The binder covered a mostly helical surface on large ribosomal subunit protein mL53 from Saccharomycetales. Along the target's C-terminal helix, hydrophobic side chains lay among charged ones, with a strand edge beside them. The starting design, an 87-residue minibinder, laid its first two helices against this surface. Nothing here was measured experimentally: the structures and the effects on binding are all computed predictions.

Target sequence: MITKYFAKVSVSFNPLVAAAKPARVFLSNIPPKSRNASIALTQKILAPSSTEPSVISVTFKDGNVISLDPTQNSTVEVAEAFDRYSRVLKLKDDISEE

Starting binder: SSEEEQLENAANEAFDLIMKALNHGMSYKRVFKLLRSLFKLVREDEKDEKIFLKQKSRIKNTVKRVKKKAKSEDAKKEAEKVLKEIN

Computed backbone of the complex, before any changes:
Amino acid sequence: MITKYFAKVSVSFNPLVAAAKPARVFLSNIPPKSRNASIALTQKILAPSSTEPSVISVTFKDGNVISLDPTQNSTVEVAEAFDRYSRVLKLKDDISEE
Amino acid sequence: SSEEEQLENAANEAFDLIMKALNHGMSYKRVFKLLRSLFKLVREDEKDEKIFLKQKSRIKNTVKRVKKKAKSEDAKKEAEKVLKEIN
């Protein structure tokens, strides 16, 4: 998973349910050295009784925000959704490089 | 979906940046390589076939138009390579 272009990461989920696996794997893929340094990480734990939706929200360095529901996506689908936008930002860097 | 709209807007911005760079003196060969990279990114997002076909057509027509202006054989070869890949 490409994390170079992440500025802020917000994860709201119930970690005790099986459907929480994509959110847990997403969090594990954020480099430890980037946490609370180049990437501002915020976590919200949802109670079992909560009706609030689970969400992963990434603010990229260009200010755009992409959000998804980790309970409706596989682990691979979560990573790919954010990687698509990161690859566009990489192309923008490549345009500027020369 | 909101995600698809954001990806389409980002692709449009990248296209505009490539065209701006061309107008500010970027080599035609590099422009063709960047347009190929943009096509590959757009192809990966096959969730909306209508959006993909629109972007493919725009990139293809742009490569054809810019190729006519290219004087270098290296740039013309790169343009043909891109057109072959796009189909």

## Round 1: three sites on helix 1

E3N + A10F + I18M produced a predicted loss against the starting design. Originally, the binder's Glu3 rested on the target's Ile66, Ala10 on Tyr85 and Val88, and Ile18 on Ile95. The variant could not be placed reliably. Phenylalanine may have crowded the space alanine occupied, but its effect was not separable from the others.

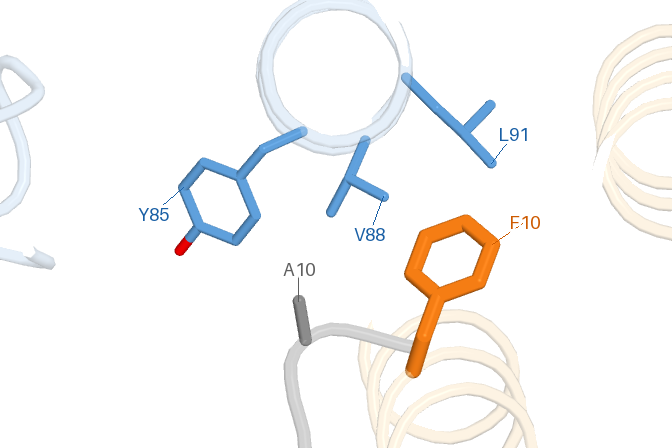
A10F near the target's Tyr85, Val88 and Leu91, with the old side chain gray, the new one orange and target residues blue. These views use one predicted model apiece and draw its polar contacts as dashes; only those that persist from model to model count as bonds in the text.

## Round 2: positions 6, 17 and 30

Q6Y + L17P + R30N scored far below the starting design. The binder's Gln6 had hydrogen-bonded to the backbone of target Val65, Leu17 had lain against Lys92 and Ile95, and Arg30 had engaged Asp94 and Glu98. No dependable pose emerged. Proline, which disrupts helical hydrogen bonding, was a plausible but unproven cause.

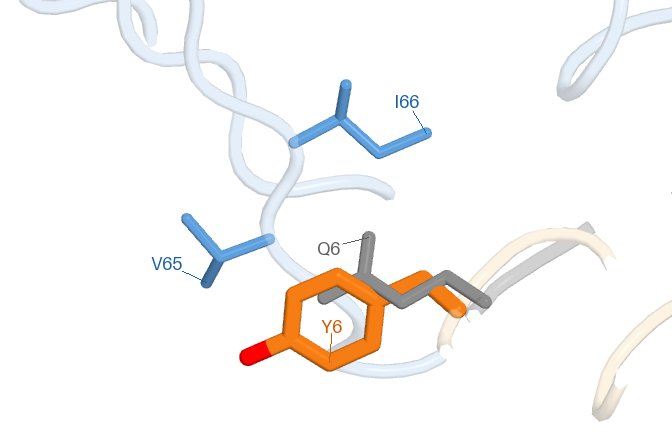
Q6Y beside the target's Val65 and Ile66.

## Round 3: tyrosine at position 3

E3Y brought a large predicted gain. Like the glutamate before it, Tyr3 contacted the target's Ile66, but it also packed against Ala81 and hydrogen-bonded to that residue's backbone. An aromatic ring with a polar tip seemed well suited to bridging the target's strand and helix. The binder's Gln6 and Phe52 also picked up contacts, with target Asn64 and Arg84 respectively. This became the best design so far.

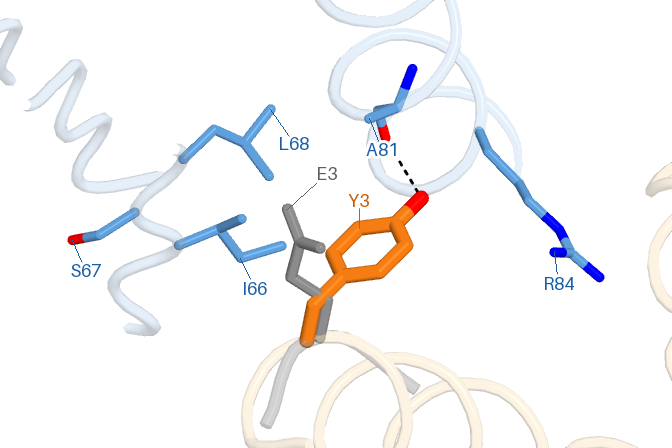
E3Y among the target's Ile66, Ser67, Leu68, Ala81 and Arg84.

## Round 4: positions 11, 18 and 30

Added to the Tyr3 design, A11K + I18L + R30N scored far above it. The binder's Lys11 packed on target Val88, which alanine had only grazed, though it brought a positive charge near Arg84. Leu18 kept the contact with target Ile95. Asn30 hydrogen-bonded to target Glu98, replacing arginine's bond to the Asp94 backbone.

Elsewhere, the binder's Met26 reached Glu98, Leu34 reached Asp94 and Glu44 formed a backbone hydrogen bond with Arg84, while Phe52 lost its contact. Closer seating against the end of the target helix may have helped, but no single substitution could be credited. All three were carried forward with Tyr3 as the best design so far.

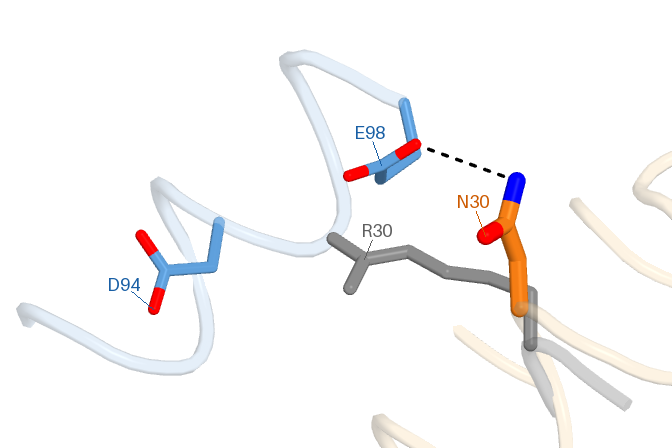
R30N with the target's Asp94 and Glu98.

## Round 5: glutamine at position 14

With A14Q came a large predicted loss. The binder's Ala14 had sat lightly against target Leu91, Lys92 and Ile95. Glutamine instead hydrogen-bonded to Arg84 in a shifted pose, and the binder's Tyr3 lost its packing on Ile66 and its bond to Ala81. The longer polar side chain apparently did not fit the original arrangement.

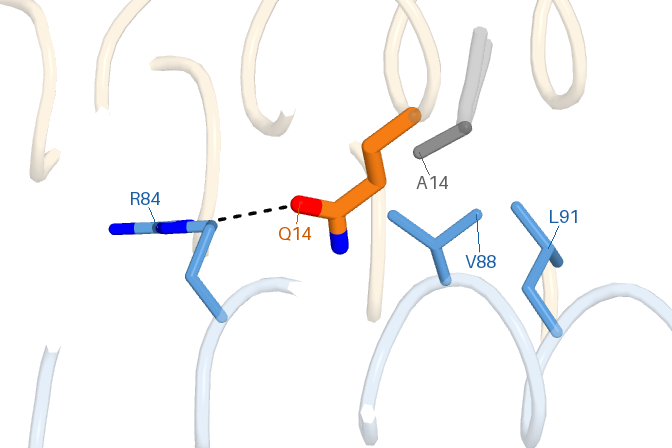
A14Q with the target's Arg84, Val88 and Leu91, the old binder laid onto the new pose.

## Round 6: valine at position 34

L34V fell far below the best design so far. Leucine had spanned the target's Asp94, Ile95 and Glu98, whereas valine made no lasting contact, probably because it was too short. The binder's Met26 and Asn30 also let go of Glu98, and Leu38 of Leu91. New contacts elsewhere, including a salt bridge from binder Lys33 to target Glu97, did not compensate.

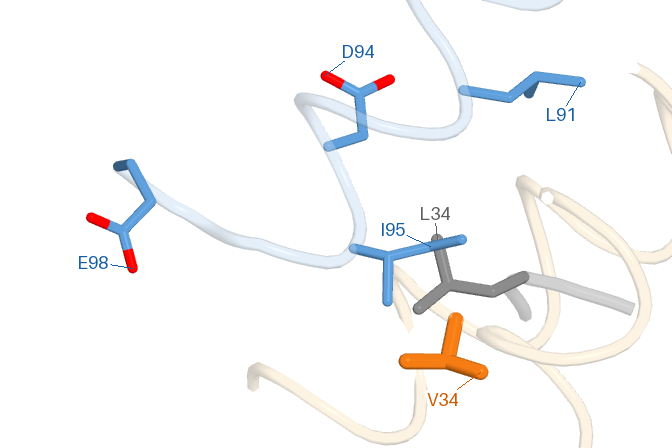
L34V facing the target's Leu91, Asp94, Ile95 and Glu98.

## Round 7: positions 3, 21 and 41

The predicted loss from Y3K + A21W + L41M was large, and the binding pose became uncertain. The substitutions removed the ring that joined target Ile66 and Ala81, added bulk where binder Ala21 had brushed Ile95, and replaced the leucine lying on Arg87, Val88 and Leu91. Losing Tyr3 probably mattered, given round 3, though the others could have contributed.

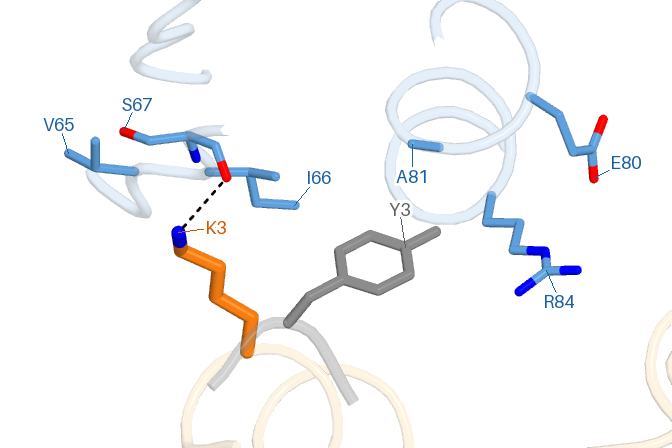
Y3K near the target's Val65, Ile66, Ser67, Glu80, Ala81 and Arg84.

## Round 8: positions 7, 18 and 37

L7M + L18M + S37V also scored far below the best design so far. The methionines kept the leucines' target partners, Arg84 and Tyr85 for position 7 and Ile95 for position 18, and Val37 packed on Leu91, which serine had hardly reached. These local contacts did not explain the result. The cost may have lain near the target's C-terminus, where the binder's Met26 and Asn30 lost Glu98 and Leu34 lost Asp94.

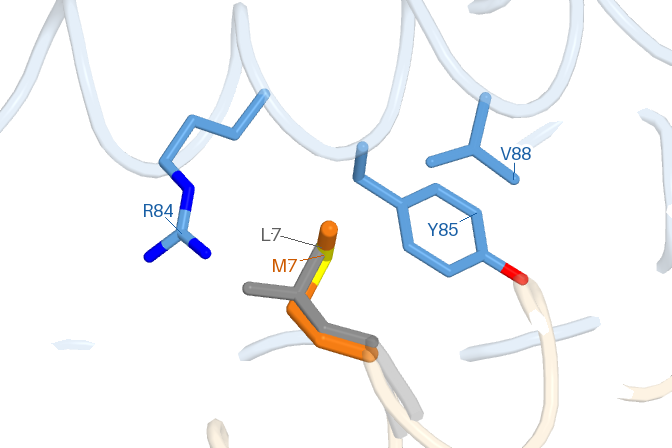
L7M against the target's Arg84, Tyr85 and Val88.

## Round 9: positions 11, 34 and 41

K11M + L34F + L41V scored about level with the best design so far and was not carried forward. The binder's Met11 stayed on target Val88 without placing a charge near Arg84. Phe34 retained leucine's three partners and added Leu91, while Val41 gave up Arg87 and Leu91, keeping only Val88. Gains and losses may have cancelled, with the larger residue at 34 covering for the smaller one at 41.

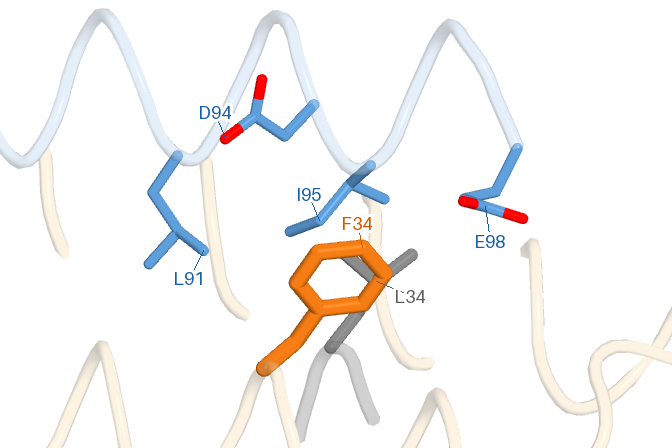
L34F with the target's Leu91, Asp94, Ile95 and Glu98.

## Round 10: positions 3, 14 and 41

Y3M + A14Q + L41W led to a large predicted loss, with no trustworthy placement on the target. Methionine lacked the hydroxyl that probably bonded to target Ala81, and tryptophan put a much larger group where leucine had met Arg87, Val88 and Leu91. A14Q had already been costly alone, so little could be concluded about its companions.

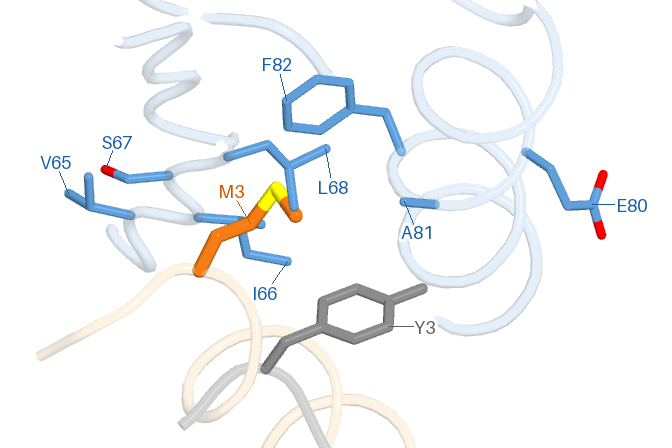
Y3M near the target's Val65, Ile66, Ser67, Leu68, Glu80, Ala81 and Phe82, the variant laid onto the earlier design's pose.

## Round 11: positions 10, 18 and 66

A10G + L18E + V66L scored far lower than the best design so far, again without a reliable pose. Glycine removed the methyl group facing target Tyr85 and Val88 and may have weakened helix 1. Glutamate put a charge where leucine had met the hydrophobic target residue Ile95. Either could have hurt, as could changing the binder's Val66, although that helix 3 residue had made no regular target contact.

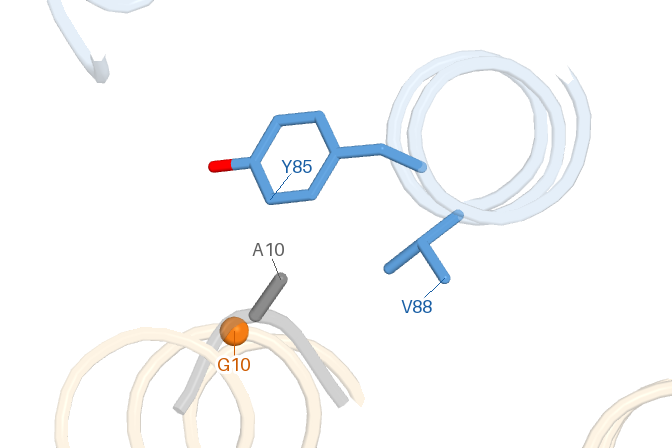
A10G opposite the target's Tyr85 and Val88, the variant laid onto the earlier design's pose.

## Round 12: positions 6, 42 and 45

For Q6N + V42A + D45S, the prediction was a large loss. The shorter Asn6 kept the bond to the target's Val65 backbone and touched Ile66, but lost both packing and hydrogen bonding with Asn64. Ser45 gave up aspartate's salt bridge to target Arg84, and binder Glu44 lost its backbone bond there. Position 42 stayed off the interface. The thinning of polar contacts at two sites was a likely explanation.

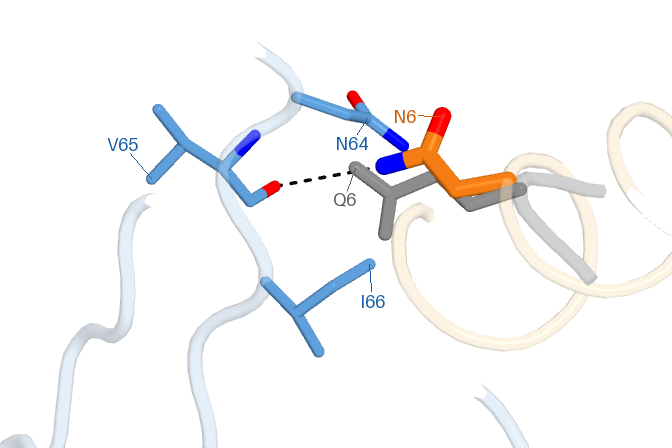
Q6N alongside the target's Asn64, Val65 and Ile66.

## Round 13: phenylalanine at position 7

L7F alone scored far below the best design so far. The ring kept leucine's contact with target Arg84 but exchanged Tyr85 for Val88. The binder's Glu44 lost its packing and backbone bond with Arg84, and Asp45 came close to the like-charged target Glu80. The ring probably disturbed the arrangement around Arg84, which both binder helices shared.

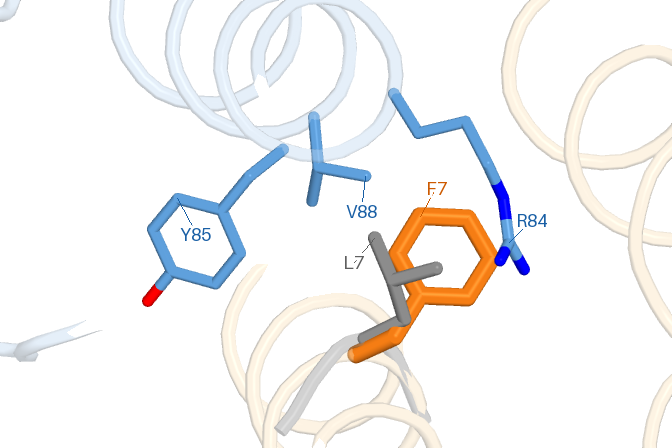
L7F with the target's Arg84, Tyr85 and Val88.

## Round 14: three sites on helix 2

A large predicted loss followed N30D + L41H + E44K, and the complex could not be modelled with confidence. In the earlier pose, Asp30 would have faced the target's acidic Glu98, and Lys44 its basic Arg84 and Arg87. Histidine also made the leucine site over target Val88 and Leu91 more polar. Each was a possible liability.

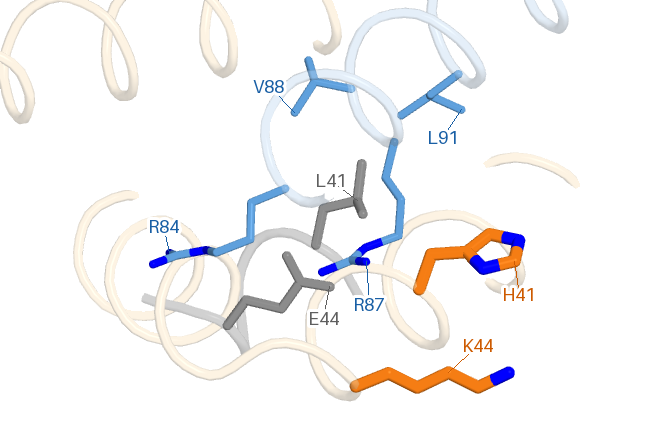
L41H and E44K near the target's Arg84, Arg87, Val88 and Leu91, the variant laid onto the earlier design's pose.

## Round 15: positions 7, 14 and 44

L7Y + A14I + E44D scored far beneath the best design so far. Tyr7 added target Val88 to leucine's partners, and Ile14 packed on Leu91 and Lys92 more firmly than alanine had. Asp44, however, lost all of glutamate's target contacts, including the salt bridges to Arg84 and Arg87. The binder's Ala10 also left Val88, and Leu41 left Leu91. Aspartate may have been too short, or the added bulk may have displaced it.

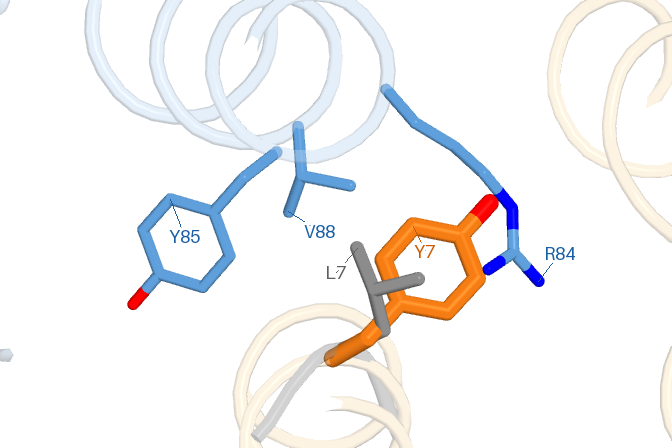
L7Y beside the target's Arg84, Tyr85 and Val88.

## Round 16: lysine at position 44

By itself, E44K caused a large predicted loss. Glutamate had paired with target Arg84 and Arg87 despite the nearby Glu80, while lysine held no stable target contact. The binder's Asp45 now packed on Arg84 but also approached Glu80. Losing two salt bridges and presenting a positive charge to the arginines was the likely cause.

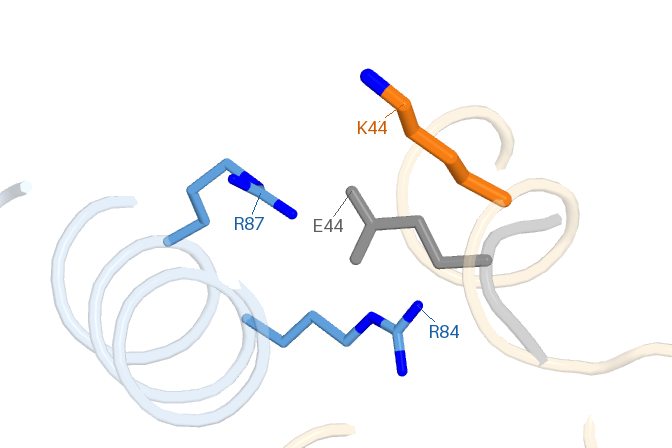
E44K facing the target's Arg84 and Arg87.

## The final design

The best design overall came from round 4 and carried E3Y + A11K + I18L + R30N. It scored far above the start, and its interface was predicted with confidence.

Final binder: SSYEEQLENAKNEAFDLLMKALNHGMSYKNVFKLLRSLFKLVREDEKDEKIFLKQKSRIKNTVKRVKKKAKSEDAKKEAEKVLKEIN

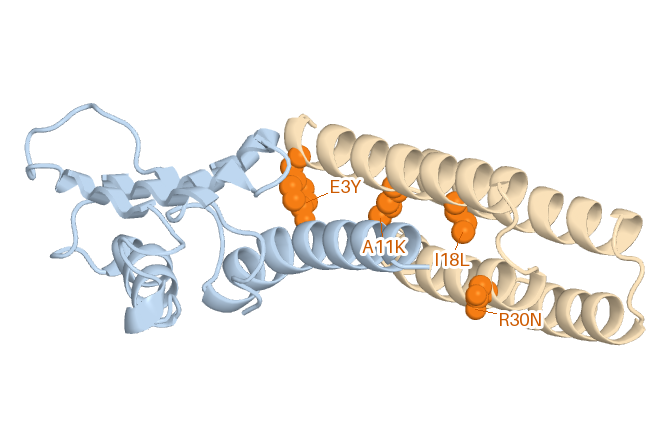
The whole final complex, with the target pale blue, the binder pale orange and side chains that differ from the start as orange spheres.

## What the predictions favored

At the target's strand edge, the predictions favored tyrosine at binder position 3, bridging Ile66 and Ala81, with Gln6 bonding to Asn64 and Val65. Along the target helix, they favored alanine at binder positions 10 and 14 and leucine at 7, 18, 34 and 41. Position 34 appeared to need at least leucine's reach, and phenylalanine was tolerated there in one combination. The target's Arg84 and Arg87 were best met by acidic binder residues, Glu44 above all, supported by Asp45. Lys11, Leu18 and Asn30 were favored as a set, with the neutral amide of Asn30 bonding to target Glu98.

The clearest things to avoid were phenylalanine at binder position 7, glutamine at 14, valine at 34 and lysine at 44, each a large predicted loss on its own. A new local contact often counted for little when the binder lost its modelled hold on either end of the target helix.